Biochemist: Which surface of the target, a cupin type-2 domain-containing protein from an unclassified Candidatus Bathyarchaeota, does this nanobody cover? Both chains are numbered sequentially.

Target: MVSQDRESVFRRTDNKANATTDTTKIDFFEIHPNFKVRVVGNGSNMTMIYLIAQPGATLPEHKHPHEHLGYCLKGEGTFRIGDETYAIRKDHSFTIPPNIPHSLKITSKEEYVAIEVFSPSRPDLLRKTFKPEETK

Starting nanobody: QVQLVETGGGLVQPGGSLKLSCAASGSTSGIDLWGWYRQAPGKQRELVATMSNGGIIESEDSVKGRFTISRDNAKNTVYLQMNSLKPEDTAVYYCNAIIIVGRAREYWGQGTQVTVSS

Predicted structure:
């Protein structure tokens, strides 16, 4: 058999079918009014989330030590990243370096949908996805 | 699937120490987040400490400096070293594990009682 799988670094070795995730069974939680997310992927060094935001919603300025990448699947918004402002829309991506303040305003009339990745991982988001009420 | 079994609870005097263990069995490769929770009589279950598969640790403020979460990956076991125990630490302590790959499931142990009393 091919699978000379590298143990804990790359994937589980007891069932290859368990290397994927059916994210349709994962609940969303609200990280801010009109912004909801769910963790859809997690590794030792990275966490991936699926984000949905409502038209007109604003995610206030914040920062975190994680490098933060994302890809817009639907809708439009305006990012403020550091001192600069950028439009983001379908098929645009963004990169936010660690500890750089950023905010997002949804400017489309349709929902904004994005996939976002953090490094290092975000166990706080993973926990909230399963237990949204306990981390306030 | 996955089974979690806690051990190490008991009766201890204020200022004492206990070490809890939680052994995971079954399809346990790929635990993304280990957690210790506790529930005192008549109260909601609350987070005590977590450790991610990458080694990121988070602890509640009330236990920082007193409780230490650690793990032994070879044994699929997580630990909670509890020092300087206080009566308000009295609770049933539960082990929790989150595995996102596959069915994205959360697992709980049956709990182990910790009683801090003179």
């Amino acid at each position: 058999m091919v699978s000379q799988d590298r143990e804990s670094v790359f994937r589980r070795t007891d069932n290859k079918a368990n290397a994927t995730t059916d994210t349709t069974k994962i609940d969303f939680f609200e990280i801010h009014p009109n912004f909801k997310v769910r963790v859809v992927g997690n590794g030792s060094n990275m966490t991936m989330i699926y984000l949905i935001a409502q038209p007109g919603a604003t995610l206030p300025e914040h920062k975190h030590p994680h490098e933060h990448l994302g890809y817009c699947l639907k809708g439009e918004g305006t990012f403020r990243i550091g001192d600069e402002t950028y439009a983001i829309r379908k098929d645009h991506s963004f990169t936010i370096p660690p500890n750089i303040p950023h905010s997002l305003k949804i400017t489309s009339k349709e929902e904004y949908v994005a996939i976002e990745v953090f490094s290092p991982s975000r166990p706080d988001l993973l926990r909230k996805t399963f237990k949204p009420e306990e981390t306030k | 699937q996955v089974q979690l079994v806690e051990t190490g609870g008991g009766l201890v005097q204020p200022g004492g120490s206990l070490k809890l263990s939680c052994a995971a069995s079954g399809s346990t490769s790929g635990i993304d987040l280990w957690g210790w929770y506790r529930q005192a009589p008549g109260k909601q279950r609350e987070l005590v400490a977590t450790m991610s598969n990458g080694g990121i640790i988070e602890s509640e403020d009330s236990v920082k400096g007193r409780f230490t979460i650690s793990r032994d990956n070879a044994k699929n076991t997580v630990y909670l070293q509890m020092n300087s125990l206080k009566p308000e630490d009295t609770a049933v302590y539960y082990c929790n594990a989150i595995i996102i790959v596959g069915r994205a499931r959360e697992y709980w142990g049956q709990g182990t009682q910790v009683t801090v009393s003179s």

Structural biologist: It covers the target's loop around Thr21, the strand from Val39 to Asn42, and a helix and tail running from Pro123 past Phe130. Every structure and verdict here comes from computation, with no assay behind it.

Biochemist: Each trial mutates the best design so far, the parent. How does N96R+I100V, in CDR3, affect complex formation?

Structural biologist: It is predicted to be disfavoured. Arg96 trades a hydrogen bond to the target's Lys131 for backbone bonds at Arg127 and Phe130. Val100 touches the target's Leu126 but loses Ile26 and Val39 through Gly41, perhaps because it is shorter.

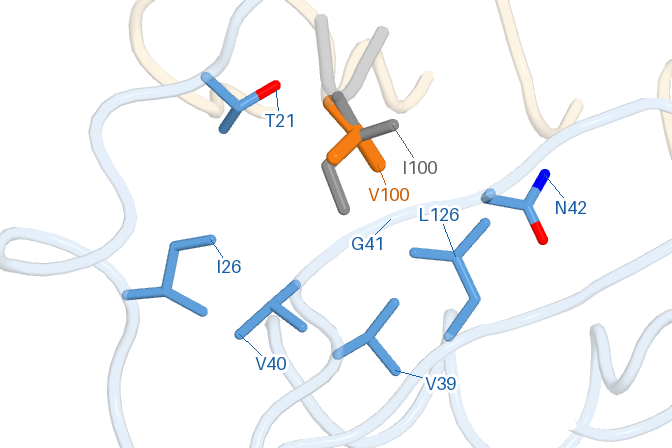
I100V near the target's Thr21, Ile26 and Val39 to Asn42, with the old side chain gray, the new one orange and target residues blue. The close-ups each come from a single predicted structure, whose polar contacts are dashed; the text follows the consensus of the predictions, so the two can differ.

Biochemist: Is S29A+S52G+N53D+A104P harmful or helpful?

Structural biologist: Very harmful, by prediction. No reliable complex emerges. In the parent, CDR2's Ser52 and Asn53 meet the target's Pro123 and Ser44, and Ala104 meets its Ile26. No single mutation can be blamed.

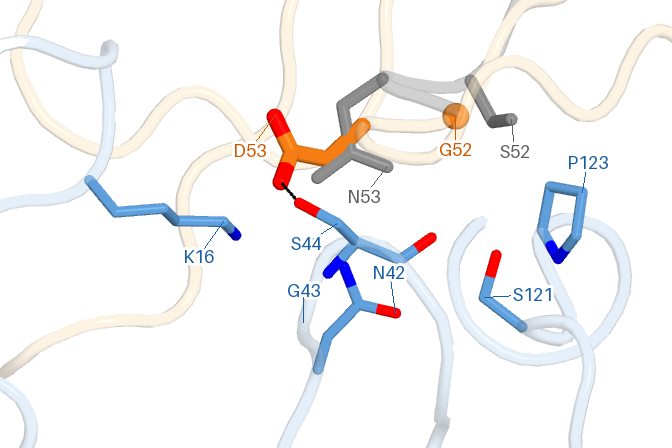
N53D and S52G near the target's Ser44 and Pro123.

Biochemist: Does G30A+D32S, in CDR1, strengthen or weaken binding?

Structural biologist: It is predicted to weaken it. Position 30 only grazes the target either way. Ser32 loses the aspartate's salt bridge to the target's Arg12 and hydrogen bond to Asn42, the likelier cost.

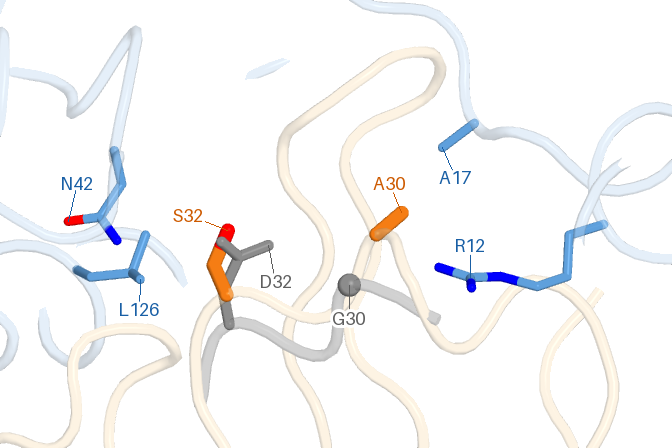
D32S and G30A near the target's Arg12, Ala17 and Asn42.

Biochemist: Does I100L+E106P bind more tightly or more loosely?

Structural biologist: More tightly, in the model, so it becomes the parent. Leu100 shifts from the target's Ile26, Val39 and Val40 toward Asn42, Leu126 and Phe130. Pro106 gives up a salt bridge to the target's Lys131, while framework Tyr37 and Trp108 gain its Pro132. Nonpolar contact may outweigh the lost polar bonds.

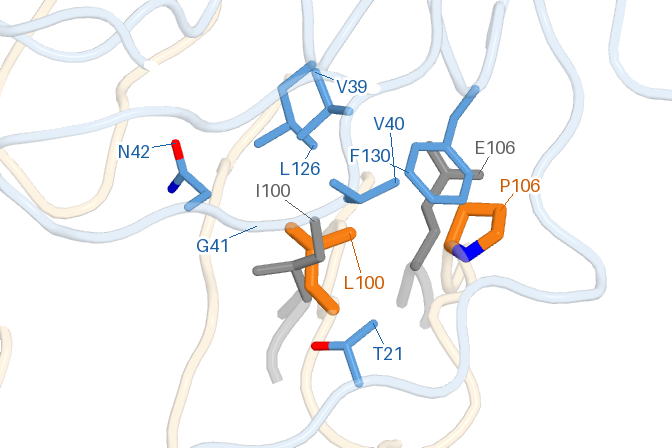
I100L and E106P near the target's Asn42, Leu126 and Phe130.

Biochemist: With L33G+I56D+L100F+R105G, would binding stay the same?

Structural biologist: No, predicted binding falls sharply, and the nanobody has no dependable placement. The parent's Leu33, Ile56 and Leu100 cover the target's helix at Pro123 and Leu126. Stripping one, charging another and enlarging the third plausibly spoils that fit.

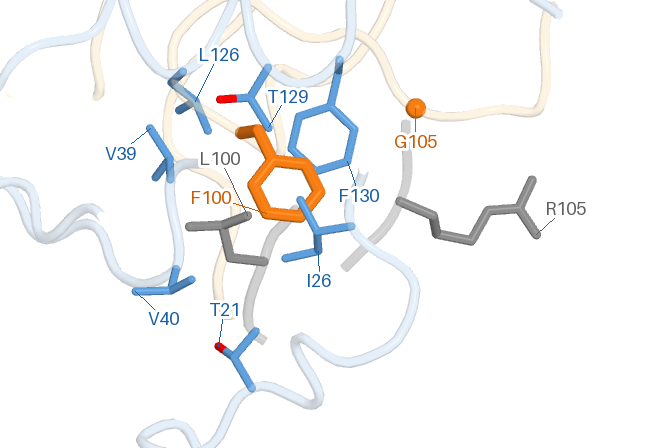
L100F and R105G, laid onto the parent's pose, near the target's Thr21, Leu126 and Phe130.

Biochemist: What does I56A+L100S+G102H+A104E do to complex formation?

Structural biologist: It is predicted to be strongly disfavoured, with no settled binding mode. Nonpolar side chains facing the target's Pro123, Leu126 and Ile26 shrink or turn polar. Histidine may also distort the loop where Gly102 bonds to the target's backbone.

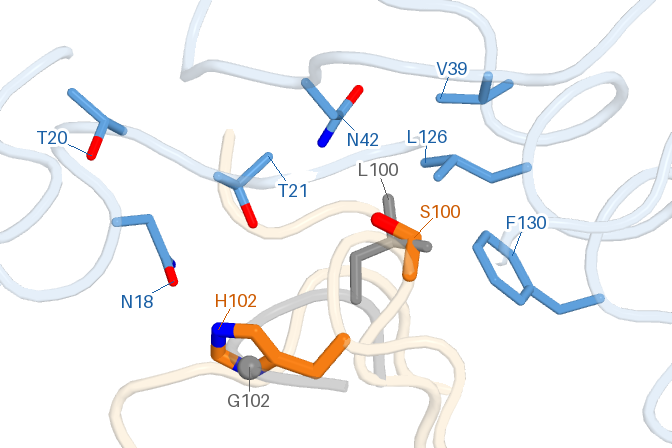
L100S and G102H near the target's Thr20, Thr21, Leu126 and Phe130.

Biochemist: Is T28I+S29F+G30N+V101L helpful or harmful?

Structural biologist: It is predicted to help, and all four are carried forward. Val101 only brushed the target, whereas the longer Leu101 lies against its Asn18, Ala19 and Thr20. That suggests a cause, but the pose shifts, and the CDR1 mutations could matter despite making no steady contact.

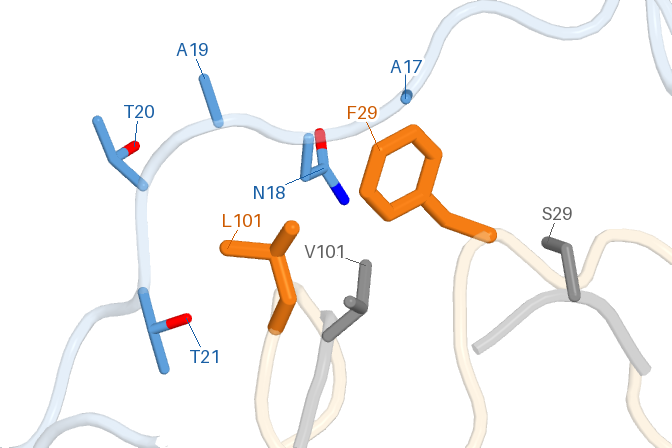
V101L and S29F near the target's Ala17 to Thr21.

Biochemist: Does G54H+N96M weaken or strengthen binding?

Structural biologist: It is predicted to weaken it greatly. CDR2's His54 gains a hydrogen bond to the backbone of the target's Ser44, and Met96 rests against its Pro132, while the binder's Leu33 loses Pro123. These contacts don't explain so large a drop.

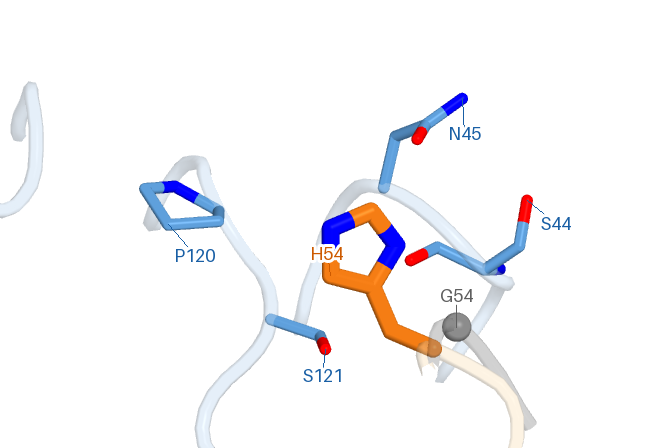
G54H near the target's Ser44 and Ser121.

Biochemist: Is F29L+G54L+L101D+G102A a tighter or looser binder?

Structural biologist: Far looser, by prediction, with no trustworthy arrangement of the chains. Asp101 puts a charge where leucine lay along the target's Ala19. Replacing two glycines may also restrict the loops.

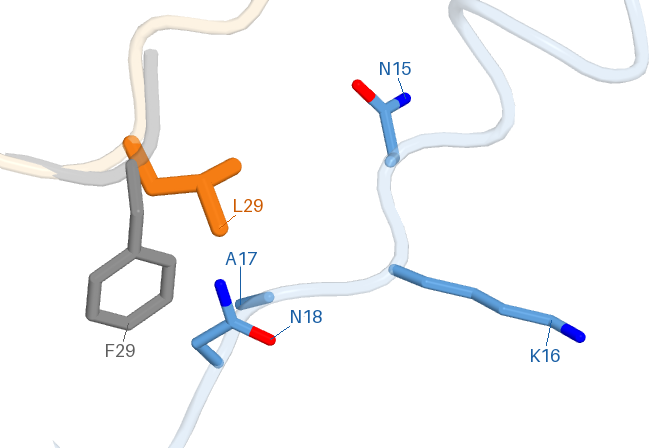
F29L, laid onto the parent's pose, near the target's Asn15 to Asn18.

Biochemist: Would L101Y+R105P leave binding unchanged?

Structural biologist: No, it is expected to decrease. Tyr101 still reaches the target's loop and Pro105 meets its Phe130, but the binder's Leu100 and Gly102 lose their backbone hydrogen bonds to Thr21. Either the bulky ring or the rigid proline could displace CDR3.

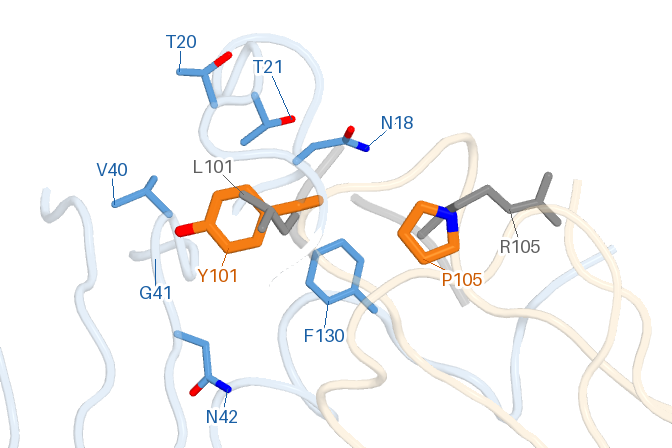
L101Y and R105P near the target's Thr20, Thr21 and Phe130.

Biochemist: How does F29M+L33P affect complex formation?

Structural biologist: It is predicted to be heavily disfavoured, and no convincing complex forms. Phe29 had no steady contact, whereas Leu33 lay against the target's Pro123, Leu126 and Arg127. Proline, shorter and lacking a backbone NH, is the likelier culprit.

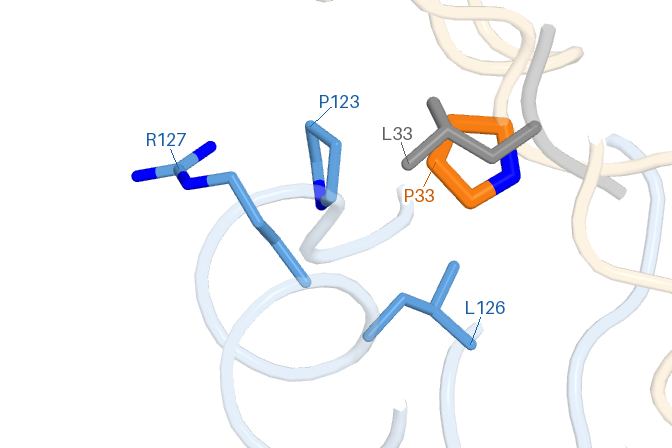
L33P near the target's Pro123, Leu126 and Arg127.

Biochemist: Does N53T+G54N+E58N+L101D help or harm?

Structural biologist: The predicted harm is large. Asn54 gains hydrogen bonds to the target's Ser44 and Ser121, but Thr53 only skims that region. Asn58 loses the salt bridge to the target's Arg127, and Asp101 hardly meets the loop leucine covered. The losses apparently dominate.

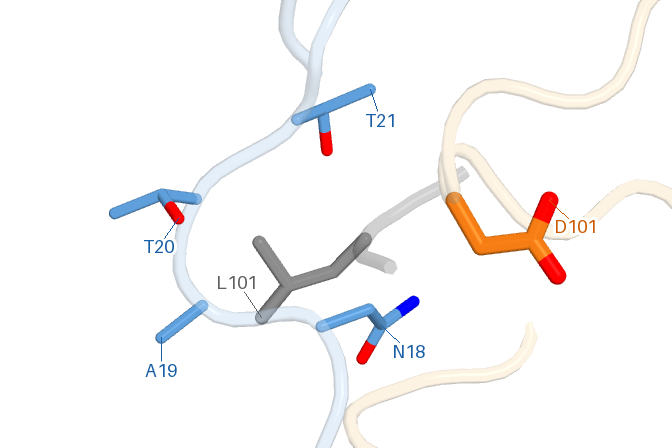
L101D near the target's Asn18 to Thr21.

Biochemist: Does D32H+G54H strengthen or weaken binding?

Structural biologist: It is predicted to weaken it severely, leaving the pose uncertain. Asp32, which hydrogen-bonded to the target's Asn42, is gone. Every replacement of Gly54 has also fared badly, though always alongside other mutations.

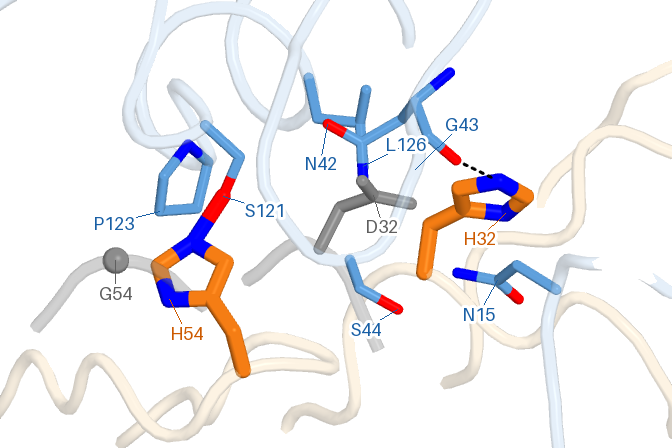
D32H and G54H near the target's Asn42, Ser44 and Ser121.

Biochemist: Does L100I+P106R bind more loosely or more tightly?

Structural biologist: More tightly, as modelled, making it the parent. Ile100 keeps leucine's contacts and adds the target's Leu126. The long Arg106 hydrogen-bonds to the backbone of the target's Phe130 and lies along Pro132. As the pose shifts, Phe29 reaches the target's Ala19. Neither mutation can take sole credit.

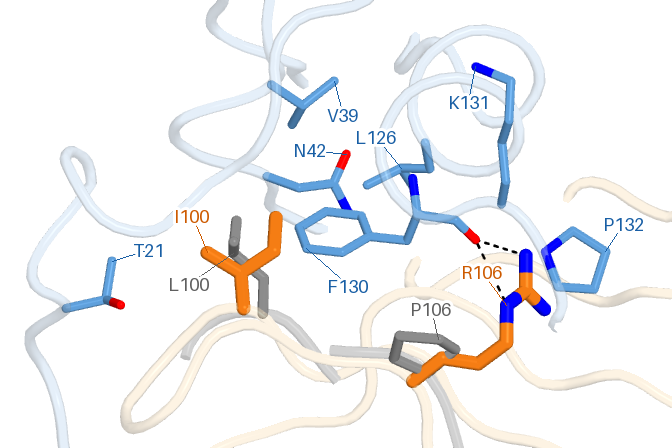
L100I and P106R near the target's Leu126, Phe130 and Pro132.

Biochemist: With L101Y+G102S+R103S+A104Y, would binding hold steady?

Structural biologist: No, it is predicted to drop. Tyr101 adds a hydrogen bond to the backbone of the target's Asn42, but Ser102 loses glycine's bonds to Thr20 and Thr21. Ser103 makes no steady contact, and Tyr104 leaves the target's Ile26 and Phe130, perhaps being too large for alanine's spot.

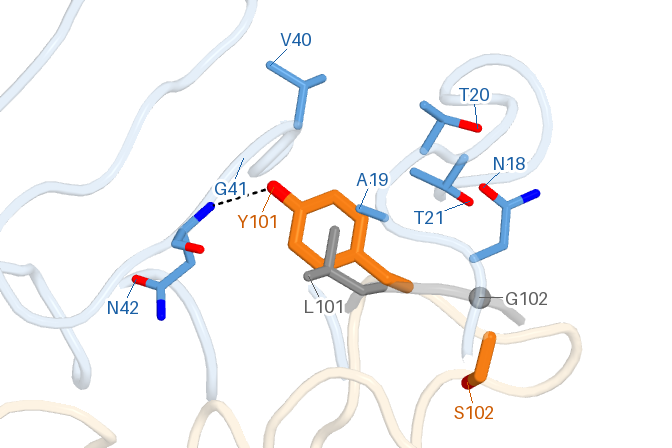
L101Y and G102S near the target's Ala19 to Thr21 and Asn42.

Biochemist: Which design is best overall?

Structural biologist: The L100I+P106R variant, predicted to bind far better than the start, with a confidently modelled interface. Its net changes are T28I+S29F+G30N+V101L+E106R.

Final nanobody: QVQLVETGGGLVQPGGSLKLSCAASGSIFNIDLWGWYRQAPGKQRELVATMSNGGIIESEDSVKGRFTISRDNAKNTVYLQMNSLKPEDTAVYYCNAIIILGRARRYWGQGTQVTVSS

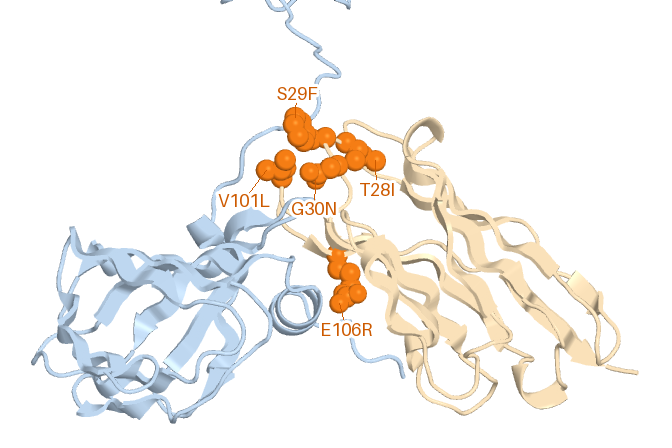
The final complex, with the target pale blue, the binder pale orange and side chains that differ from the start as orange spheres.

Biochemist: What does this target want from a binder?

Structural biologist: The predictions favour nonpolar cover for its helix and Phe130, supplied by the binder's Leu33, Ile56, Ile98 and isoleucine or leucine at 100. They favour Leu101 along the target's Ala19 and Thr20, Gly102 for backbone bonding, and a small Ala104 beside its Ile26. Acidic Asp32 and Glu58 pair with the target's Asn42 and Arg127, while Tyr37, Arg106 and Trp108 meet its Pro132.

Although no mutation appears alone, the predictions argue against shrinking the nonpolar side chains, putting aspartate or tyrosine at 101, and replacing Gly54 or Gly102.